Nanobody design against a Burkholderiaceae GNAT family acetyltransferase

Target sequence: MIELEKLDVHHVLAVGAKLQAAQQLTVHAIDENYARMLIANKGVAWAVVEDGETIACGGIAEAWAQRAIAWSMITPRAFRYFRQLHRLVKRVLDESLWARIEIDVRADHVAGCRWADHLGFVVEGVRRKYTPDGADMILYARVK

Starting nanobody, numbered sequentially along the chain: EVQLVESGGGLVQAGGSLRLSCVASGIKLDDFATAWYRQPPGNERDWVATIPFGETGYADSVKGRFTVSRDNAKNTLYLQMNSLEPEDTATYYCWDDDREIWGQGTLVTVSS

Predicted complex (target, then binder):
């Protein structure tokens, strides 16, 4: 059974450690400073907890009025609840008041791109050689 | 009626391989979470593997040895198990998150 909790620093660090162990680190180092930045963002954010274990984090951070950027950190263990995660994320996006929500997805992450499409995001461009490892990122936006 | 039916279990020597199948009927398997679990004798069911949108997720204890896949044309989820160890002995179950149903299970016994 999974539960949602208000995002806190320990959730971000726990997920970051699991992603590092799985060699799925993002553009940013997942340290305490990064975690505090995520907590401080205007918008919404949650941790997904299974029996006391944080398995995913996500949120939508307002960049400015009417524009926001969605983000997620999802461990492989969270995939066992993927339909529930999808329903939650879709509801949050549908109920949000931002006119424009953006995400970036690695172009070589086919599953992530397909999920973005199912959530109603549309491709707006390619950020070439965007990541530290030289990967392209696809800019998606969901516009109301 | 919605059913998940596992097959392919059996007795195998340590180091051996087995391929499990889970055939769905009454629903179409989709890109969302359909997963393999296992229940070792006298223990709780543990998650083994899942494949949402083709993205595989594995428990640490099986990573590198097990491979999950799905064949949409046959409406079947597979688990290829290589380098089997006695600790892999369990009843293996297919689970569908959307319908919250389990299959009947298929027993895998790995002897030393």
């Amino acid at each position: 059974m999974i539960e949602l909790e208000k995002l806190d620093v320990h959730h971000v660090l726990a997920v970051g450690a699991k992603l590092q162990a799985a060699q799925q680190l993002t553009v940013h180092a997942i340290d305490e400073n990064y975690a505090r930045m995520l907590i401080a963002n205007k918008g919404v954010a949650w941790a997904v907890v299974e029996d006391g274990e944080t398995i995913a984090c996500g949120g939508i951070a307002e960049a400015w009025a009417q524009r926001a950027i969605a983000w997620s950190m999802i461990t492989p263990r969270a995939f066992r609840y993927f339909r529930q995660l999808h329903r939650l994320v879709k509801r949050v996006l549908d109920e949000s008041l931002w006119a424009r929500i953006e995400i970036d997805v690695r172009a070589d992450h086919v599953a992530g791109c397909r999920w973005a499409d199912h959530l109603g995001f549309v491709v707006e461009g390619v950020r070439r050689k965007y990541t530290p490892d030289g990967a392209d990122m696809i800019l998606y936006a969901r516009v109301k | 009626e919605v059913q998940l039916v596992e097959s392919g279990g059996g007795l195998v020597q340590a180091g051996g391989s087995l391929r499990l199948s889970c055939v769905a009927s009454g629903i179409k398997l989709d890109d969302f979470a359909t997963a393999w679990y296992r229940q070792p004798p006298g223990n709780e069911r543990d998650w083994v593997a899942t494949i949402p949108f083709g993205e595989t997720g594995y428990a640490d204890s099986v990573k590198g040895r097990f491979t999950v896949s799905r064949d949409n044309a046959k409406n079947t989820l597979y688990l290829q198990m290589n380098s089997l160890e006695p600790e892999d002995t369990a009843t293996y179950y297919c689970w569908d998150d959307d319908r919250e149903i389990w299959g009947q299970g298929t027993l895998v016994t790995v002897s030393s």

No experiment stands behind the structures or binding outcomes described here; all are computed predictions.

Mutant 1. D30Y/E55H changed CDR1 and CDR2. The binder's Asp30 had formed a salt bridge with target Arg83, while its Glu55 lay against target Phe79 and Ala111 and hydrogen-bonded to His109. Predicted affinity fell, and the starting design remained the current lead. The mutant could not be placed reliably on the target. Losing a charge pair or fitting rings where acids had been may have been responsible.

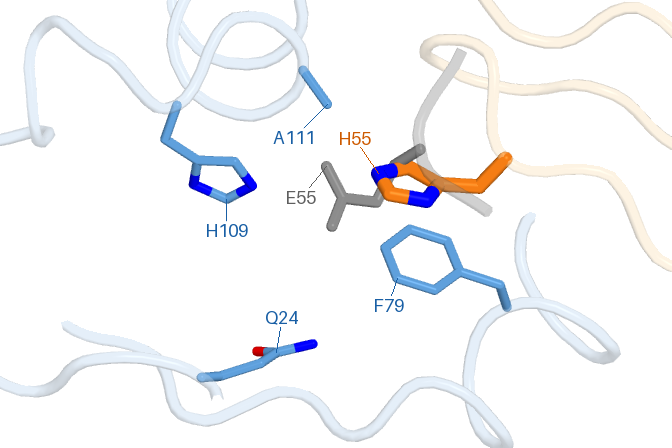
E55H near target Phe79, His109 and Ala111, with the old side chain gray, the new one orange and target residues blue. These views use one predicted model apiece and draw its polar contacts as dashes; the text goes by what most predictions agree on, which may be fewer bonds.

Mutant 2. D30S/F53R replaced the same aspartate along with Phe53 of CDR2, which sat among target Phe82, Ala111, Arg114, Trp115 and His118. The result was a large predicted loss, with no dependable binding geometry. That largely aromatic pocket probably suited a phenyl ring better than a positive charge, especially beside Arg114, though Ser30 also gave up the salt bridge.

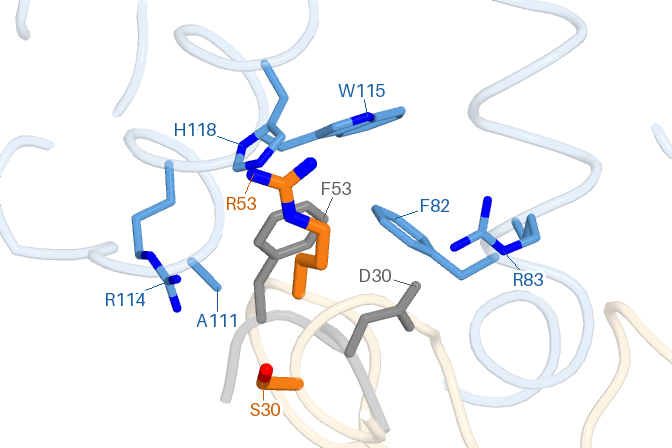
F53R and D30S overlaid on the earlier design's pose, by target Phe82, Arg83, Arg114, Trp115 and His118.

Mutant 3. F32Q/T50L altered Phe32 in CDR1, which rested on target Phe82, Arg83 and His86, and Thr50 in CDR2, which touched target Phe79. The pair was expected to hurt binding. Its position on the target was uncertain. Glutamine may have been a poor substitute for a flat hydrophobic ring, or leucine may have fitted Thr50's space badly.

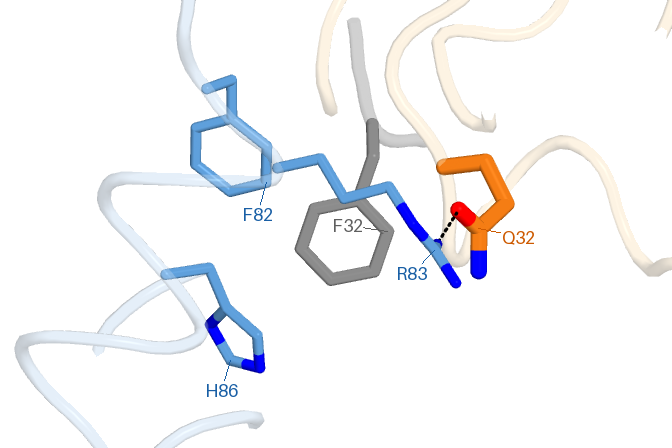
F32Q beside target Phe82, Arg83 and His86.

Mutant 4. D30L/F32V put aliphatic side chains in place of the acid paired with target Arg83 and the ring against target Phe82, Arg83 and His86. A predicted loss followed, again without a trustworthy pose. Valine kept position 32 hydrophobic but offered much less surface, and leucine could not form a salt bridge; either could have mattered.

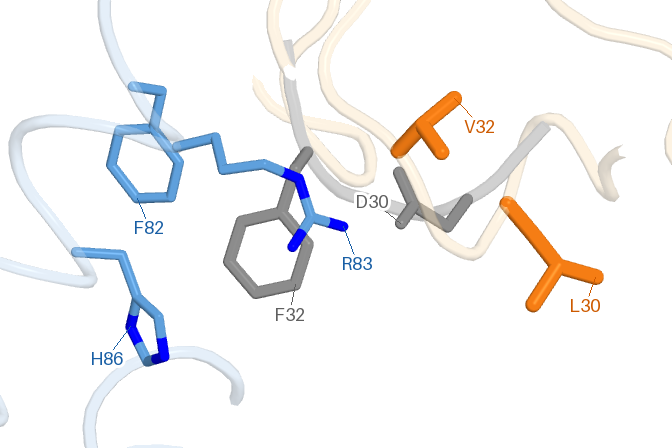
F32V and D30L overlaid on the earlier design's pose, near target Phe82, Arg83 and His86.

Mutant 5. A33Q/T50R lengthened the binder's Ala33 in CDR1 and Thr50 in CDR2, which contacted target Phe82 and Phe79, respectively. Predicted affinity dropped, and the model settled on no clear arrangement. Long polar side chains may have crowded these rings, and the new arginine would have added positive charge near an arginine-rich surface.

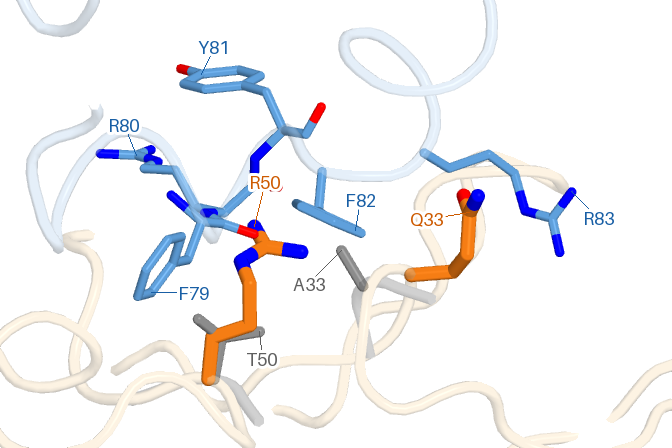
A33Q and T50R overlaid on the earlier design's pose, near target Phe79, Arg80, Phe82 and Arg83.

Mutant 6. K28T/E55A changed Lys28 in CDR1, which had no consistent target contact, and Glu55, which met target Phe79, Ala111 and His109. This brought a large predicted gain, and the mutant became the current lead. Thr28 also made no lasting contact, and Ala55 kept only the packing on Phe79. Elsewhere, the binder's Asp97 in CDR3 gained a salt bridge to target Arg83. Burying a carboxylate beside Phe79 may have cost more than its hydrogen bond repaid, and a small side chain may have fitted better than the earlier histidine. An indirect effect of Thr28 remained possible.

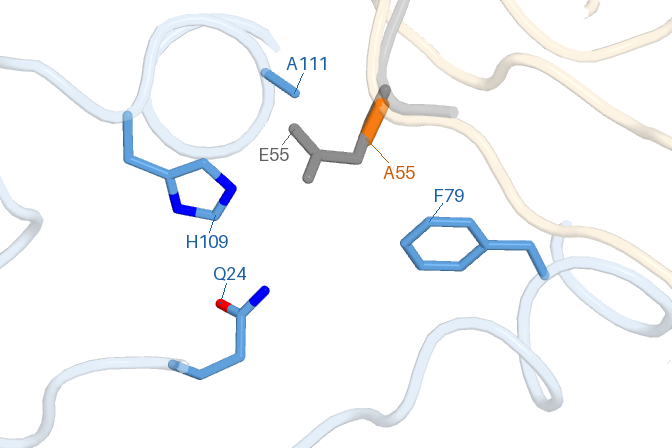
E55A near target Phe79, His109 and Ala111.

Mutant 7. P52V/E100Q replaced Pro52 in CDR2, which lay on target Phe79 and Phe82, and Glu100 in CDR3, which had no persistent contact. Predicted affinity rose, and both changes entered the current lead. Val52 touched the same rings, while Gln100 now packed against target Arg83. The binder's Asp97 traded its salt bridge for a hydrogen bond to the Arg83 backbone. Removing a charge from the acidic CDR3 may have let it settle more closely, although the two changes were not tested apart.

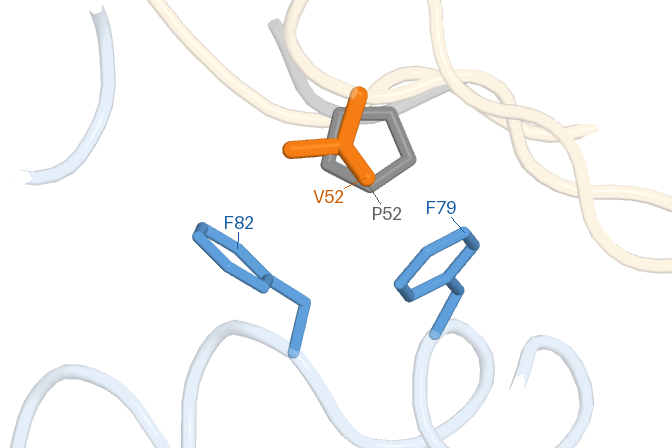
P52V against target Phe79 and Phe82.

Mutant 8. T56G/G57N changed neighboring CDR2 residues that each only grazed target Pro76 and Phe79. Predicted affinity fell sharply. Asn57 packed against both target residues, but Gly56 made no stable contact, and the binder's Thr50 and Ala55 lost their hold on Phe79. Because glycine permits unusual backbone angles, moving it may have reshaped the loop at the expense of existing packing.

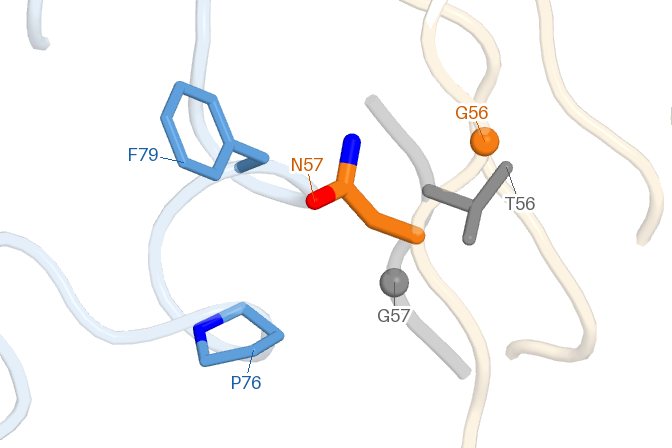
G57N and T56G near target Pro76 and Phe79.

Mutant 9. D30E/D31F altered two CDR1 aspartates. In the current lead, Asp30 only brushed target Arg114, and Asp31 only brushed target His118. The changes were expected to hurt considerably. Glu30 nevertheless formed a salt bridge with Arg114, and Phe31 packed on His118. These apparently favorable contacts did not explain the result.

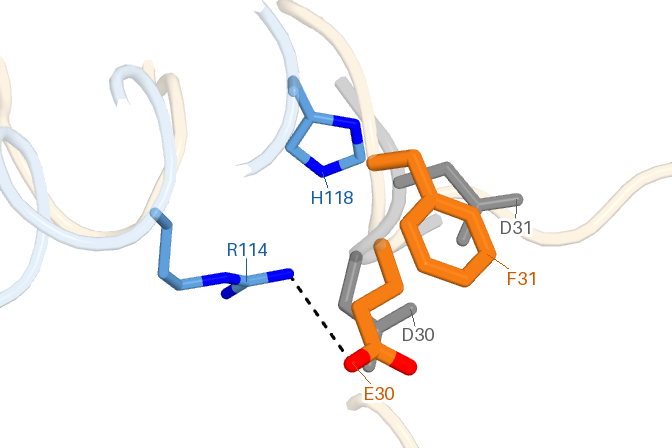
D31F and D30E beside target Arg114 and His118.

Mutant 10. F32L/G57R replaced the binder's ring on target Phe82, Arg83 and His86 and its glycine at the edge of target Pro76 and Phe79. The predicted loss was large, and no reliable complex emerged. Like glutamine and valine, leucine may have failed to reproduce the flat aromatic face at position 32. Arg57 could also have strained CDR2, as losing that glycine may have done before.

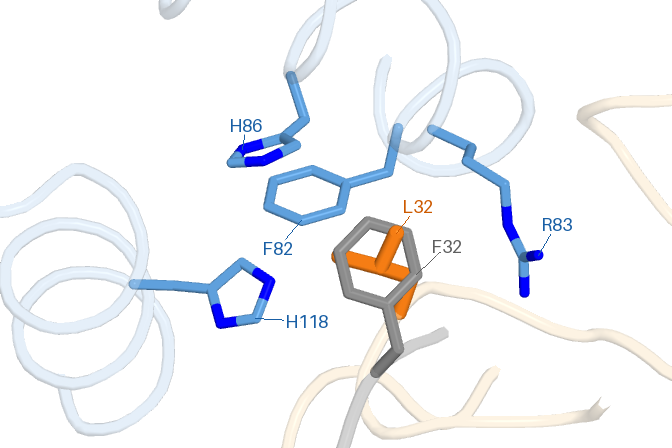
F32L by target Phe82, Arg83, His86 and His118.

Mutant 11. T34M/V52P changed Thr34 in CDR1, which made no regular target contact, and returned proline to position 52, where valine lay on target Phe79 and Phe82. The outcome was a predicted gain, making this the current lead. Met34 made no regular contact either, and Pro52 met the same rings, so contacts did not account for the improvement. Methionine may have supported the loop from within the nanobody, or proline may have stiffened CDR2. Both proline and valine had now appeared in improved designs, suggesting that either was tolerated.

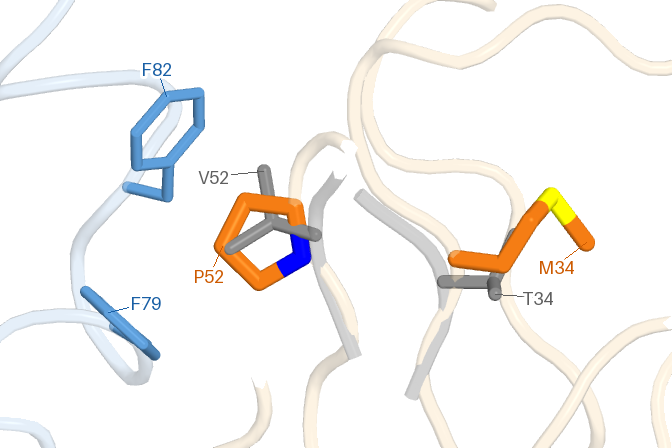
V52P and T34M, with target Phe79 and Phe82.

Mutant 12. A33L/F53W enlarged the binder's Ala33, which lightly touched target Phe82, and Phe53, which occupied the pocket lined by target Phe82, Ala111, Arg114, Trp115 and His118. Predicted affinity dropped steeply, and the docking was uncertain. Both changes were hydrophobic, so excess bulk near Phe82 was a plausible cause, consistent with the earlier glutamine at position 33.

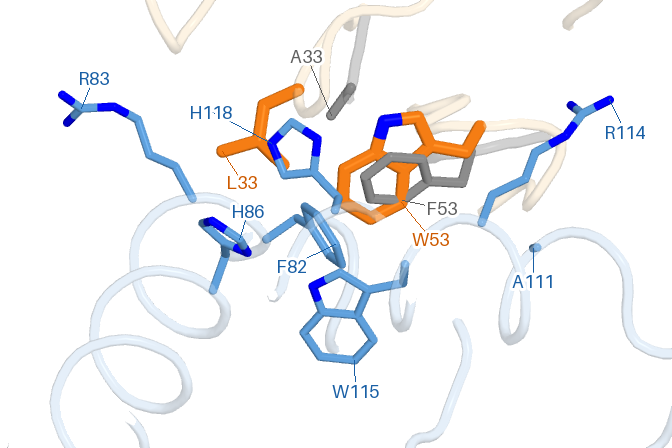
F53W and A33L overlaid on the earlier design's pose, near target Phe82, Arg114, Trp115 and His118.

Mutant 13. F53Y/T56I added a hydroxyl to the binder's ring in that pocket and replaced Thr56, which skimmed target Pro76 and Phe79. Together they gave a large predicted loss. Tyr53 retained the same target neighbors, and Ile56 made only a glancing contact with Phe79, leaving little in the contacts to explain the drop. The pocket may have lacked room or a partner for the hydroxyl, or CDR2 may have depended on threonine for its shape.

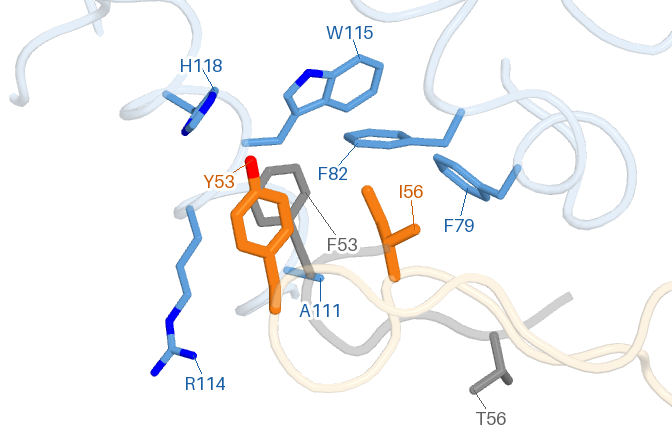
F53Y and T56I near target Phe79, Phe82, Arg114, Trp115 and His118.

Mutant 14. D31Q/T56Y replaced the binder's Asp31, which in the current lead packed against target Arg114 and formed a salt bridge with it, and Thr56, at the margin of target Pro76 and Phe79. This was expected to hurt binding badly. No convincing pose was found. Neutral glutamine could not preserve the charge pair, and tyrosine may have disturbed CDR2, as other replacements of Thr56 may have done.

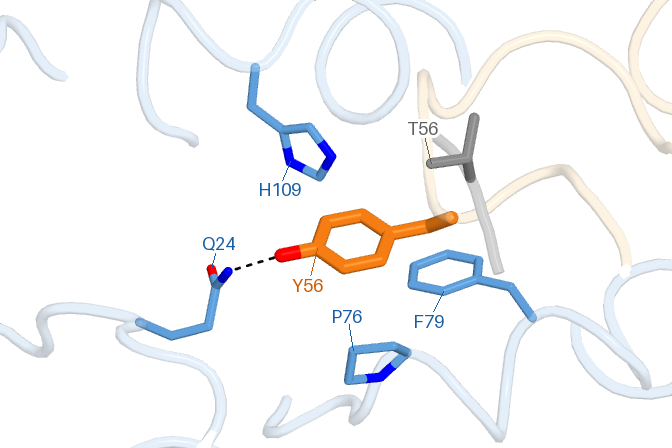
T56Y near target Pro76, Phe79 and His109.

Mutant 15. T50A/D97N shortened the binder's Thr50, which lay on target Phe79, and neutralized its Asp97, which packed against target Arg83 and hydrogen-bonded to that residue's backbone. Predicted affinity fell far below that of the current lead, and the binding mode was unresolved. Since larger and smaller residues at position 50 had all accompanied losses, threonine may have been a particularly good fit. Asparagine may also have weakened the hold on Arg83.

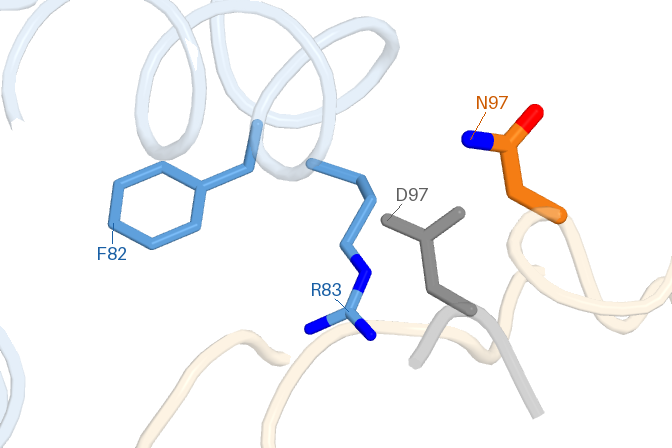
D97N beside target Phe82 and Arg83.

The best design overall was mutant 11, which carried K28T/T34M/E55A/E100Q. It showed a large predicted gain over the start and a confidently modelled interface.

Final sequence: EVQLVESGGGLVQAGGSLRLSCVASGITLDDFAMAWYRQPPGNERDWVATIPFGATGYADSVKGRFTVSRDNAKNTLYLQMNSLEPEDTATYYCWDDDRQIWGQGTLVTVSS

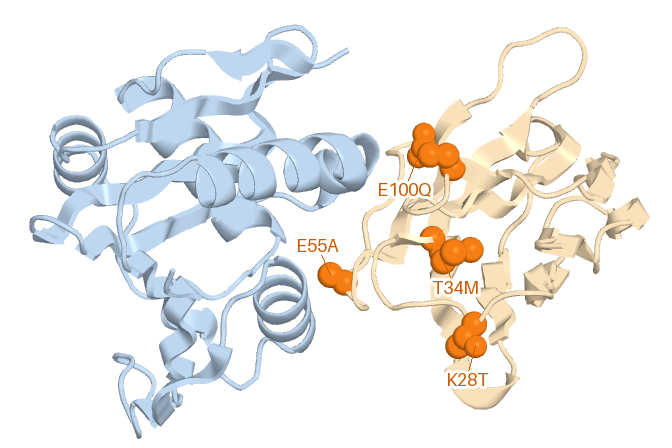
The final complex, with the target pale blue, the binder pale orange and the side chains that differ from the start as orange spheres.

The predictions favored a binder that covered the target's helical patch around Phe79 and Phe82 with closely fitting hydrophobic groups. Phenylalanine was preferred at binder position 53, in the pocket of target Phe82, Ala111, Arg114, Trp115 and His118, and at position 32, against target Phe82, Arg83, His86 and His118. Compact Thr50, Pro52 and Ala55 covered target Phe79. Framework Trp47, which was never varied, lay against target Arg77 and Arg80. Among polar residues, the models favored an acid at binder position 31 for target Arg114, and Asp97 with neutral Gln100 for target Arg83. Thr28 and Met34 were carried along without steady target contacts.

The predictions argued against replacing either binder phenylalanine, even with another aromatic at position 53, and against enlarging Ala33, placing a long or charged residue at 55, or disturbing Asp30, Thr50, Thr56 or Gly57. Every mutant paired two changes, so these preferences for individual positions remained inferences.